The target is an acetyltransferase of the GNAT family from Cyanophyceae.

Target sequence: MKANFLVSPLEVDDEPVLWEMLMHAAHESSVEAVKANPDLAQYVLEWGRAGDLGVIAKQDKAAVGAAWVRLWSAENQGYGYVSDDIPELAIAVVPRMRGQGIGTVLLSKILQLARPHFPAVCLSIRQDNPALRLYERTGFVKFAGSEVTNRAGGVSFTMLYRF

Starting nanobody (VHH) sequence: QVQLQESGGGTVQPGGSLKLSCSAAPEFFSSVSGIGWFRQAPGQEREFVAGIRLSDGGTYYADSVKGRFTISRDNAMNAVYLQMNSVKAEDTAVYYCAARKKPNDEWGVRRMDYWGQGTQVTVSS

A model of the two together, with the target as the first chain:
């Protein structure tokens, strides 16, 4: 695609950008809704804790997407939790910039960044999410038995990318 | 160790109604965050039916039962109910009550910490 954008590592000071990106990734209508839901807010709160890694895509110095990973524990699980040593990926591209290959580059870069630190990366995805094809092409595999009914009443499941 | 007990199962005609009950000691309900109903038909995997978050009474349903089943809670009786209306042959299954410690707005077998023994529901004429 012809869009010019640059991808670089996320910094601790980038947390405000992650709230907007989490809103998009979670299919919510506002940042306030995401912050008010503890199950969602935990993906961004106190960004920069141990195990956090991320990348940000910028066009003309404006954030247009991000991909990041965070470790969970059995006591404090994210939606896609598999085990304590496998971080969960979140990824978003702002609506106006979708369909231009930014998501593919973000995914490639976050996996490259995560490879030396973790045995795998996981994610949670709604069954009807168009990005499923991208994750499958990248090498993510559905984690057997992981199906859940999500908060919208549809089906979600966990996918795993092993290094 | 059985902390959750299901009752109300039985045989019901297609289009009929049945009410399942899940009960436990009061202190058990104060120690968990949600109660869910799951079901398992012969040859199938156990699947989510309906759930209720105990903190605020929020309810959740699988798409296959929306509009036909209702989950509710009776705080005074320490019970959670599944009202099954307009039942179909595909609703034939063993129904399990389950509880979870950790709050979450998604429902799945691997998310539940405690299980009842199950009660059979058979939809037949």
């Amino acid at each position: 695609m012809k869009a010019n954008f640059l991808v670089s590592p996320l910094e601790v000071d980038d947390e405000p950008v992650l709230w907007e990106m989490l809103m998009h990734a979670a299919h919510e209508s506002s940042v306030e809704a995401v912050k008010a839901n503890p199950d969602l807010a935990q993906y961004v709160l106190e960004w920069g804790r141990a195990g956090d890694l991320g990348v940000i895509a910028k066009q003309d110095k404006a954030a247009v997407g991000a991909a990041w990973v965070r470790l969970w524990s059995a006591e404090n699980q994210g939606y896609g939790y598999v085990s304590d040593d496998i971080p969960e990926l979140a990824i978003a591209v702002v609506p106006r910039m979708r369909g231009q290959g930014i998501g593919t580059v973000l995914l490639s870069k976050i996996l490259q960044l995560a490879r030396p630190h973790f045995p795998a990366v996981c994610l949670s995805i709604r069954q009807d999410n168009p990005a499923l094809r991208l994750y499958e092409r990248t090498g993510f595999v559905k984690f057997a038995g992981s199906e859940v009914t999500n908060r919208a009443g549809g089906v979600s499941f966990t996918m795993l990318y092993r290094f | 160790q059985v902390q959750l007990q299901e009752s109300g199962g039985g045989t019901v005609q297609p289009g009929g109604s049945l009410k399942l009950s899940c009960s436990a000691a009061p202190e058990f309900f104060s120690s968990v965050s949600g109660i869910g109903w799951f079901r398992q038909a012969p040859g199938q995997e156990r699947e989510f039916v309906a759930g209720i978050r105990l903190s605020d009474g929020g309810t959740y349903y699988a798409d296959s039962v929306k509009g036909r089943f209702t989950i509710s809670r009776d705080n005074a009786m320490n019970a959670v109910y599944l009202q099954m209306n307009s039942v179909k042959a595909e609703d034939t299954a063993v129904y399990y009550c389950a509880a979870r410690k950790k709050p979450n707005d998604e429902w799945g077998v691997r998310r539940m910490d405690y299980w009842g023994q199950g009660t059979q529901v058979t939809v037949s004429s």

Every structure described here, and every gain, loss or absence of change, is a computed estimate and not a laboratory measurement.

The first candidate carries the substitution N104S, in CDR3 of the binder, with residues counted sequentially along the chain. It is predicted to bind better than the starting design, so S104 is carried forward. The original N104 packs against Y79, a loop residue of the target. S104 is smaller and gives up that packing, coming only into marginal reach of the target's D39. The compensation appears elsewhere: the binder's Y60 now packs on the target's R151, and D63 forms a backbone-to-backbone hydrogen bond with the target's G153 and packs against it. A reasonable inference is that the smaller side chain lets the nanobody settle into a slightly different fit, in which CDR2 and the neighbouring framework contribute more. The local contact is poorer, but the interface as a whole is modelled as richer.

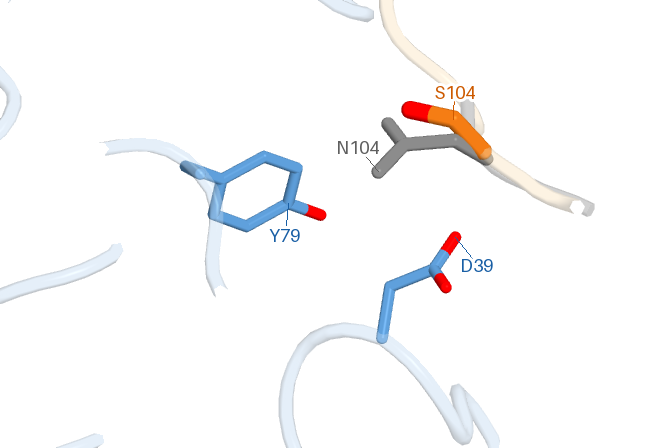
Close-up of N104S, with the old side chain in gray, the new one in orange and the target's D39 and Y79 in blue. Dashes in these pictures mark polar contacts in a single prediction; the discussion ignores those that don't recur across predictions.

The next candidate adds R111H, further along CDR3. The modelled interface improves again, and H111 joins the working design. Before the change, the side chain of R111 hydrogen-bonds to the backbone of the target's Y79 and packs on V148, a strand residue of the target. H111 keeps the packing on V148 but loses the hydrogen bond. A second loss comes next door, where the binder's R110 no longer hydrogen-bonds to the backbone of the target's G145. Counting hydrogen bonds would therefore give the wrong forecast. Perhaps a shorter side chain with less positive charge simply suits this spot beside V148, although the contacts themselves show no gain that would account for the improvement.

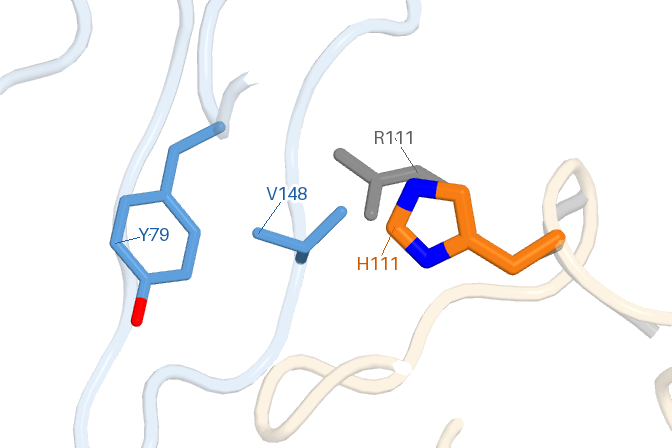
Close-up of R111H, with the target's Y79 and V148 drawn.

P103S comes next, just before S104 in the same loop. This candidate is also predicted to bind better, and S103 is kept. Neither residue does much at the surface: P103 sits at the very edge of contact with the target's D39, and so does S103. The contacts cannot explain the gain. One possibility lies within the binder: proline's ring restrains the backbone, and serine removes that restraint, which may let CDR3 adopt a better shape. That remains a guess, but it is a useful reminder that a loop residue can matter without touching its partner.

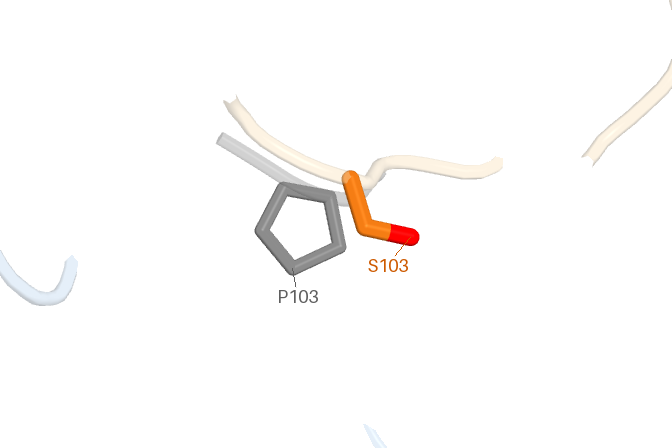
Close-up of P103S; no target residue is close enough to be drawn.

Now consider D113E, near the end of CDR3. It is predicted to bind far worse, so D113 stays. The substitution looks mild, since it keeps the negative charge and lengthens the side chain by a single carbon. D113 also has no lasting contact with the target, so no obvious interaction is at stake. Yet with E113 the model no longer settles on a dependable placement of the nanobody. The contacts offer no reason. The extra length may disturb the loop from within, but the prediction does not show this directly.

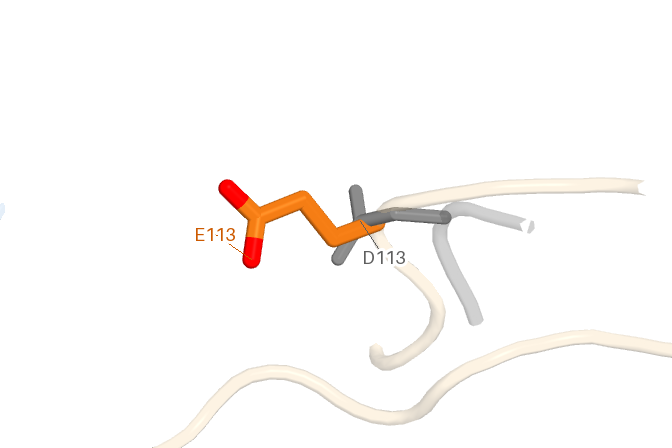
Close-up of D113E; no target residue is close enough to be drawn.

The substitution D105N moves to the middle of CDR3, and the modelled interface deteriorates severely. The working design keeps D105. In that design D105 is busy: its side chain hydrogen-bonds to the target's N37 and Y79, its backbone hydrogen-bonds to D39, and it packs on D39, Y79 and R151 of the target. Its negative charge also lies close to that of D39, which should be unfavorable. N105 removes the like charge and keeps all the packing, along with hydrogen bonds to D39 and Y79. It loses the link to N37, however, and R110 of the binder loses its hydrogen bond to the backbone of the target's S146. Since asparagine is almost the same size as aspartate, the likely inference is that the negative charge is worth more here than its proximity to D39 costs.

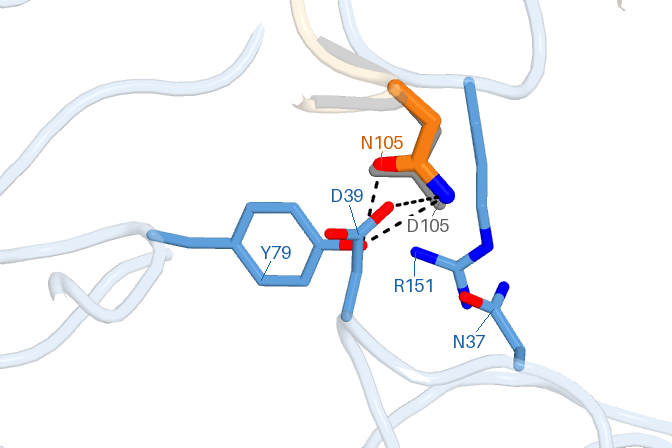
Close-up of D105N, with the target's N37, D39, Y79 and R151 drawn.

R110S tests that neighbouring arginine directly. The candidate is predicted to bind about as well as the working design, which stays unchanged. R110 hydrogen-bonds through its side chain to the backbone of the target's S146 and packs against the same residue. S110 is too short to do either and has no steady contact with the target at all. Losing a hydrogen bond and its packing at no predicted cost suggests that this arginine's contacts contribute little overall. A long, flexible side chain at the rim of a loop can look well engaged in a model and still be dispensable.

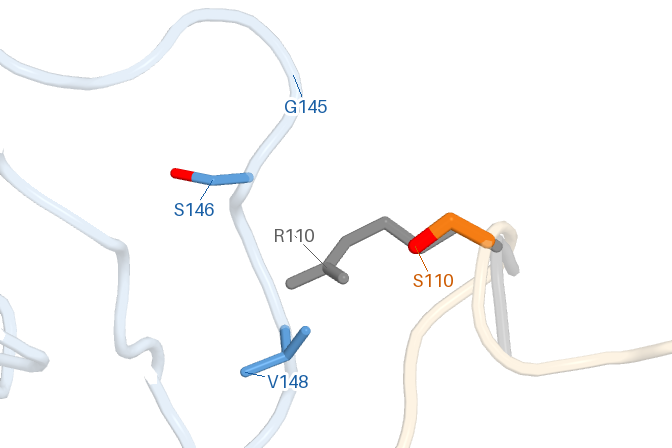
Close-up of R110S, with the target's G145, S146 and V148 drawn.

In CDR2, Y60I replaces an aromatic side chain with a branched aliphatic one. It is predicted to bind worse, and Y60 is retained. Both residues pack on the target's R151, so the contact survives in name while its character changes. The flat ring of tyrosine offers a broad face to an arginine side chain, which isoleucine cannot match, and that may be the source of the loss. The binder's R110 also lets go of the target's S146 in this model, but the preceding candidate shows that the same contacts can disappear without a predicted penalty, so they are a weak explanation.

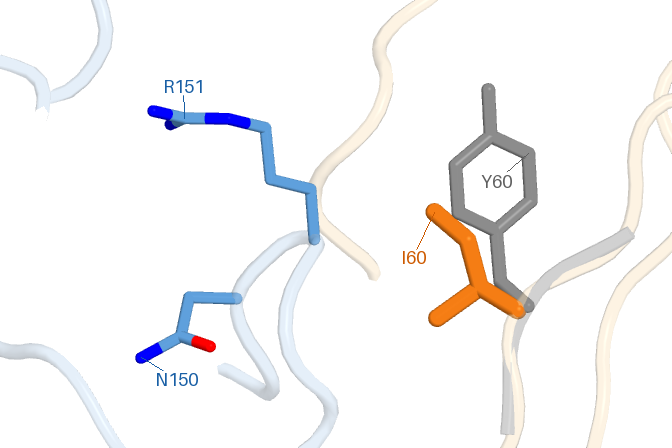
Close-up of Y60I, with the target's N150 and R151 drawn.

D105E returns to the centre of CDR3, this time keeping the charge and adding length. The result is again a prediction of far worse binding, and D105 remains. E105 still hydrogen-bonds to the target's N37, still uses its backbone to hydrogen-bond to D39, and still packs on R151. What disappears is everything involving the target's Y79, both hydrogen bond and packing, together with the packing on D39. The likely inference is that the longer side chain does not fit the space that aspartate fills. Set beside D105N, this shows that neither the right size nor the right charge is enough alone.

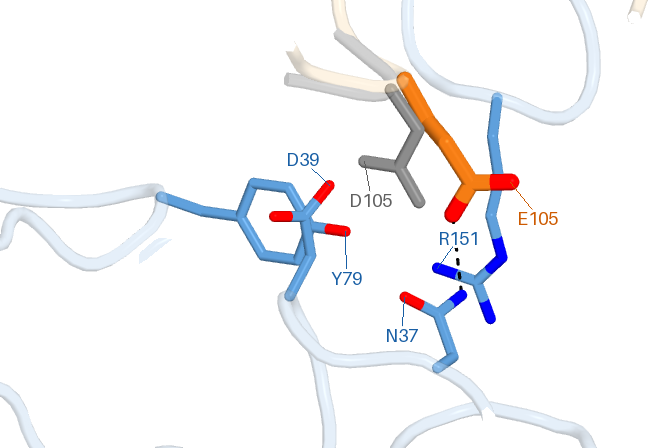
Close-up of D105E, with the target's N37, D39, Y79 and R151 drawn.

K101N changes a residue early in CDR3. The prediction is essentially level with the working design, which keeps K101. Neither the lysine nor the asparagine has a steady contact with the target. The one difference is at D105 of the binder, whose backbone gains a hydrogen bond to the backbone of the target's R151, with no visible benefit. Because K101 makes no steady contact, it is unsurprising that its positive charge can be removed at little predicted cost.

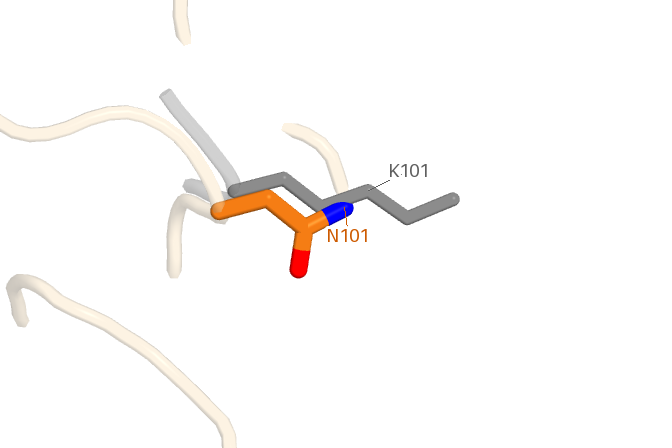
Close-up of K101N; no target residue is close enough to be drawn.

With D105Y, a large aromatic ring takes the place of the compact acid. The candidate is predicted to bind far worse, and D105 stays once more. No trustworthy placement emerges for this variant, so its new contacts cannot be read with any confidence. What is at risk is clear from the working design: the hydrogen bonds to the target's N37, Y79 and D39, and the packing around them. Tyrosine is much bulkier than aspartate and carries no negative charge, so it probably fails on both counts.

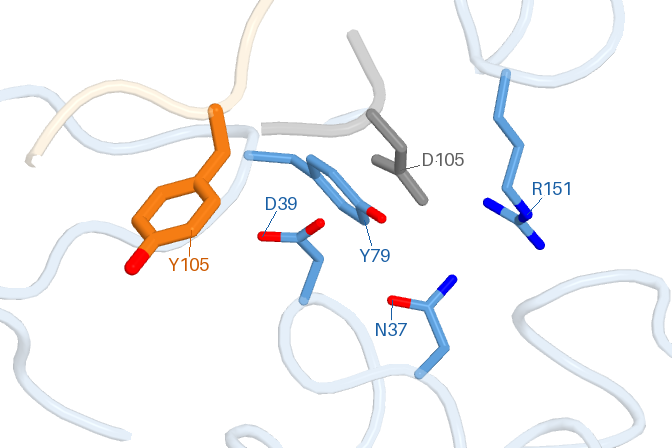
Close-up of D105Y, with the variant laid onto the earlier design's pose and the target's N37, D39, Y79 and R151 drawn.

H111M revisits the position beside the target's V148. Predicted binding is about unchanged, and H111 is kept. The histidine packs on V148, while the methionine only grazes it, and R110 of the binder again loses its hold on the target's S146. None of this moves the prediction noticeably. It seems that position 111 does not depend on an aromatic ring, and that an uncharged, flexible side chain is tolerated there.

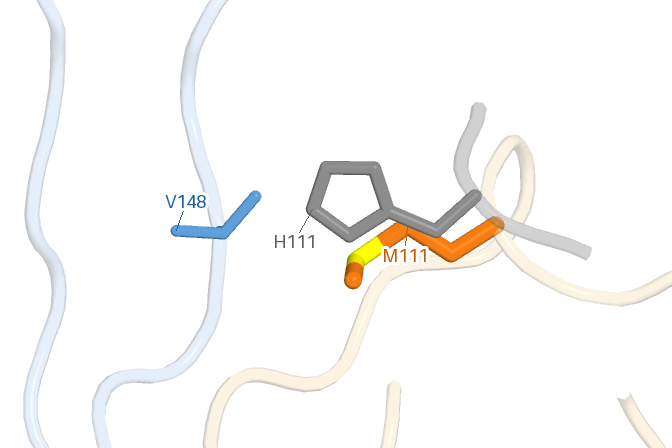
Close-up of H111M, with the target's V148 drawn.

D105S trims the same central residue to a small polar one. The modelled interface deteriorates badly, and the aspartate is retained. S105 keeps the backbone hydrogen bond to the target's D39, and its side chain hydrogen-bonds to D39 and Y79. The hydrogen bond to N37 is gone, as is the packing on D39, Y79 and R151, and the whole nanobody shifts its position on the target. Serine is smaller than aspartate and uncharged, so it probably cannot fill the site or replace the acid's interactions. A few surviving hydrogen bonds do not rescue the fit.

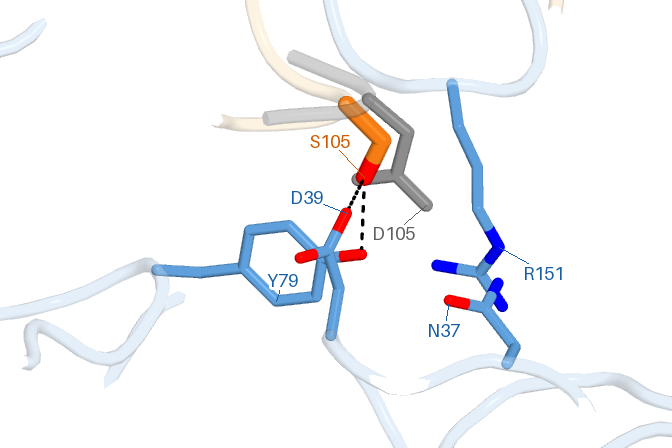
Close-up of D105S, with the target's N37, D39, Y79 and R151 drawn.

R53D reverses a charge in CDR2. It is predicted to bind far worse, so R53 stays in place. Here the contacts tell a simple story. R53 forms a salt bridge with D39, a helix residue of the target, pairing positive with negative. D53 has no steady contact with the target. The substitution removes the attraction and introduces a second negative charge in a region where D39 is already negative, so electrostatics are the likely reason for the loss.

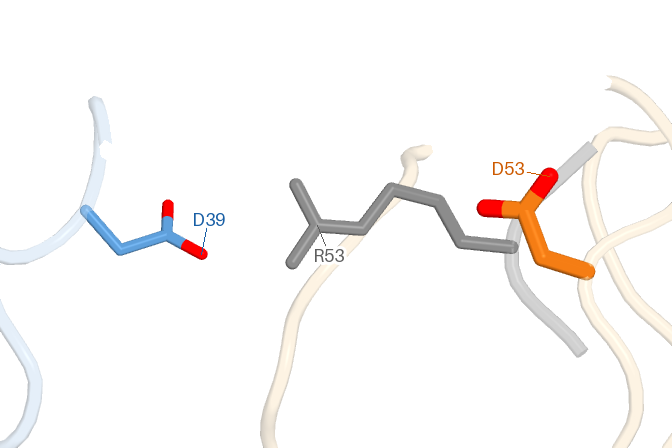
Close-up of R53D, with the target's D39 drawn.

S103E places an acid where the working design has a small neutral residue. The prediction is for worse binding, and S103 is kept. The serine sits at the margin of contact with the target's D39; the glutamate has no steady contact with the target, and the packing of the binder's R110 on S146 is lost too. One plausible inference is that a negative side chain is unwelcome so near D39. Position 103 may have little direct contact, but it is not indifferent to what occupies it.

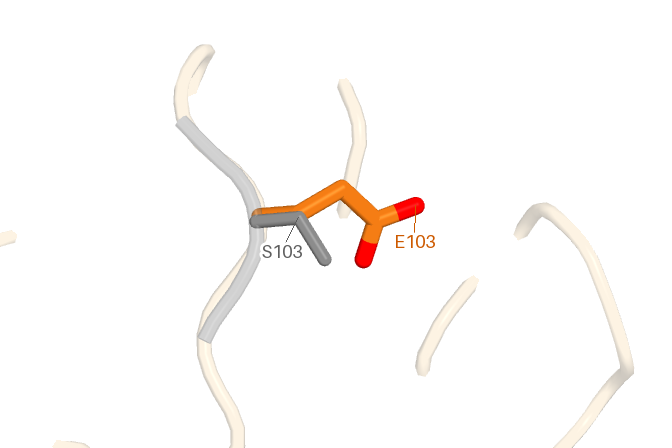
Close-up of S103E; no target residue is close enough to be drawn.

Y60F removes only the hydroxyl group from the CDR2 tyrosine. The candidate is predicted to perform about the same, and the working design keeps Y60. The packing on the target's R151 thins to a slight touch, yet the prediction hardly responds. Compared with Y60I, this suggests that the aromatic ring is the useful part of the side chain and that the hydroxyl is optional.

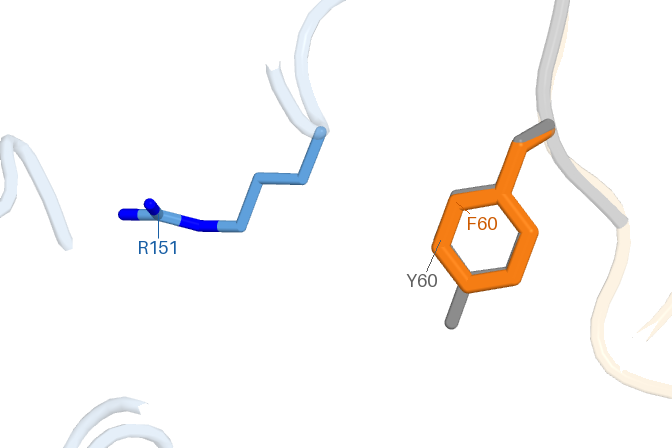
Close-up of Y60F, with the target's R151 drawn.

Y60R puts a long, positively charged side chain at the same position. Predicted binding becomes far worse, and Y60 remains. On paper, the arginine looks productive: its side chain hydrogen-bonds to the backbone of the target's R151 and still packs on that residue. The binder's R110 also exchanges its contacts with S146 for a hydrogen bond to the backbone of the target's Y79. But R60 brings one positive charge up against another, and that repulsion is the likely reason the added hydrogen bonds do not help.

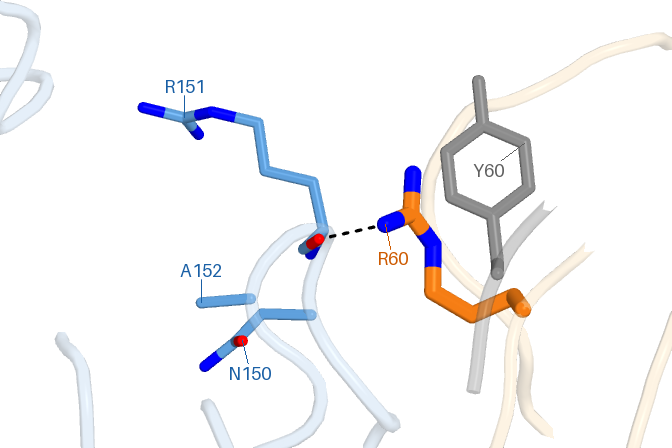
Close-up of Y60R, with the target's N150, R151 and A152 drawn.

R110M gives the dispensable arginine a hydrophobic replacement. This candidate is predicted to bind far worse, and R110 is kept. The modelled nanobody no longer finds a reliable placement, so there are no new contacts to interpret. Loss of the arginine's contacts with the target's S146 cannot be the whole explanation, because R110S loses them as well and holds level. The difference may be that serine is polar and methionine is not, making a greasy side chain a poor choice here.

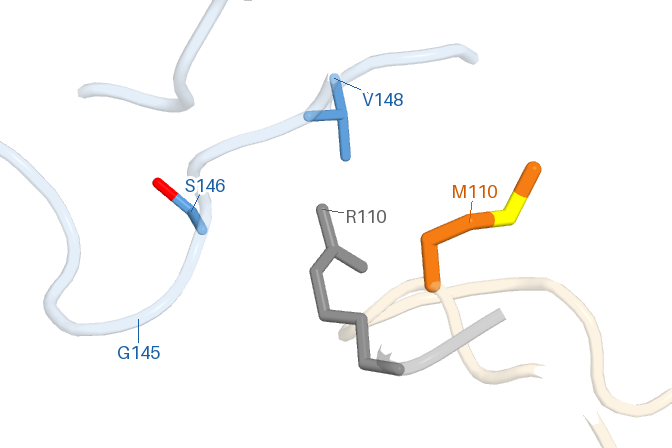
Close-up of R110M, with the variant laid onto the earlier design's pose and the target's G145, S146 and V148 drawn.

The best design overall is therefore the working design with N104S, R111H and P103S combined, and it is predicted to bind far better than the starting nanobody.

Final nanobody sequence: QVQLQESGGGTVQPGGSLKLSCSAAPEFFSSVSGIGWFRQAPGQEREFVAGIRLSDGGTYYADSVKGRFTISRDNAMNAVYLQMNSVKAEDTAVYYCAARKKSSDEWGVRHMDYWGQGTQVTVSS

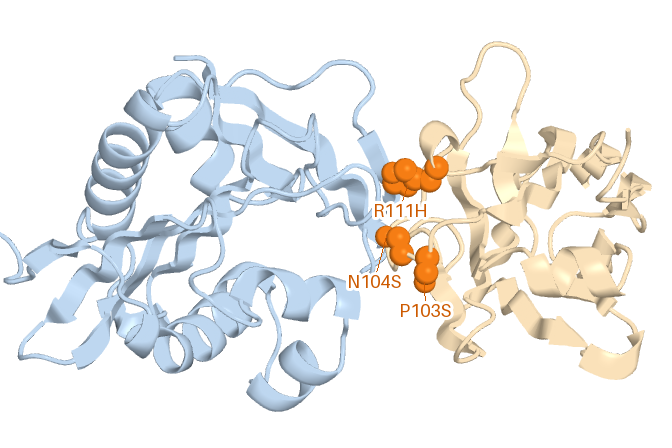
The whole final complex, with the target in pale blue, the binder in pale orange and the side chains that differ from the start shown as orange spheres.

What does this target want from a binder? The predictions favor a compact acid at position 105, at the centre of CDR3, facing the target's N37, D39, Y79 and R151. Asparagine, glutamate, serine and tyrosine all fail badly there, so both the size and the charge of aspartate appear to matter. They also favor a positive side chain at position 53 to pair with the target's D39; only a charge reversal was tried, so lysine remains an open question. Position 60 calls for an aromatic ring against the target's R151, with or without a hydroxyl, and not an aliphatic or positively charged side chain.

Around these anchors, small residues at 103 and 104 are favored, and an acid at 103 is best avoided. Histidine or methionine serves at 111. Position 110 accepts arginine or serine but not methionine, and D113 should be left alone even though it does not touch the target. Other contacts in the final model, including F48 and W107 of the binder on the target's T149, and E106 on Y79, V148 and N150, look important but were never tested by substitution. The broader lesson is to judge a side chain by its charge, size and shape in its surroundings, since gaining or losing a single hydrogen bond often proved a poor guide to the predicted outcome.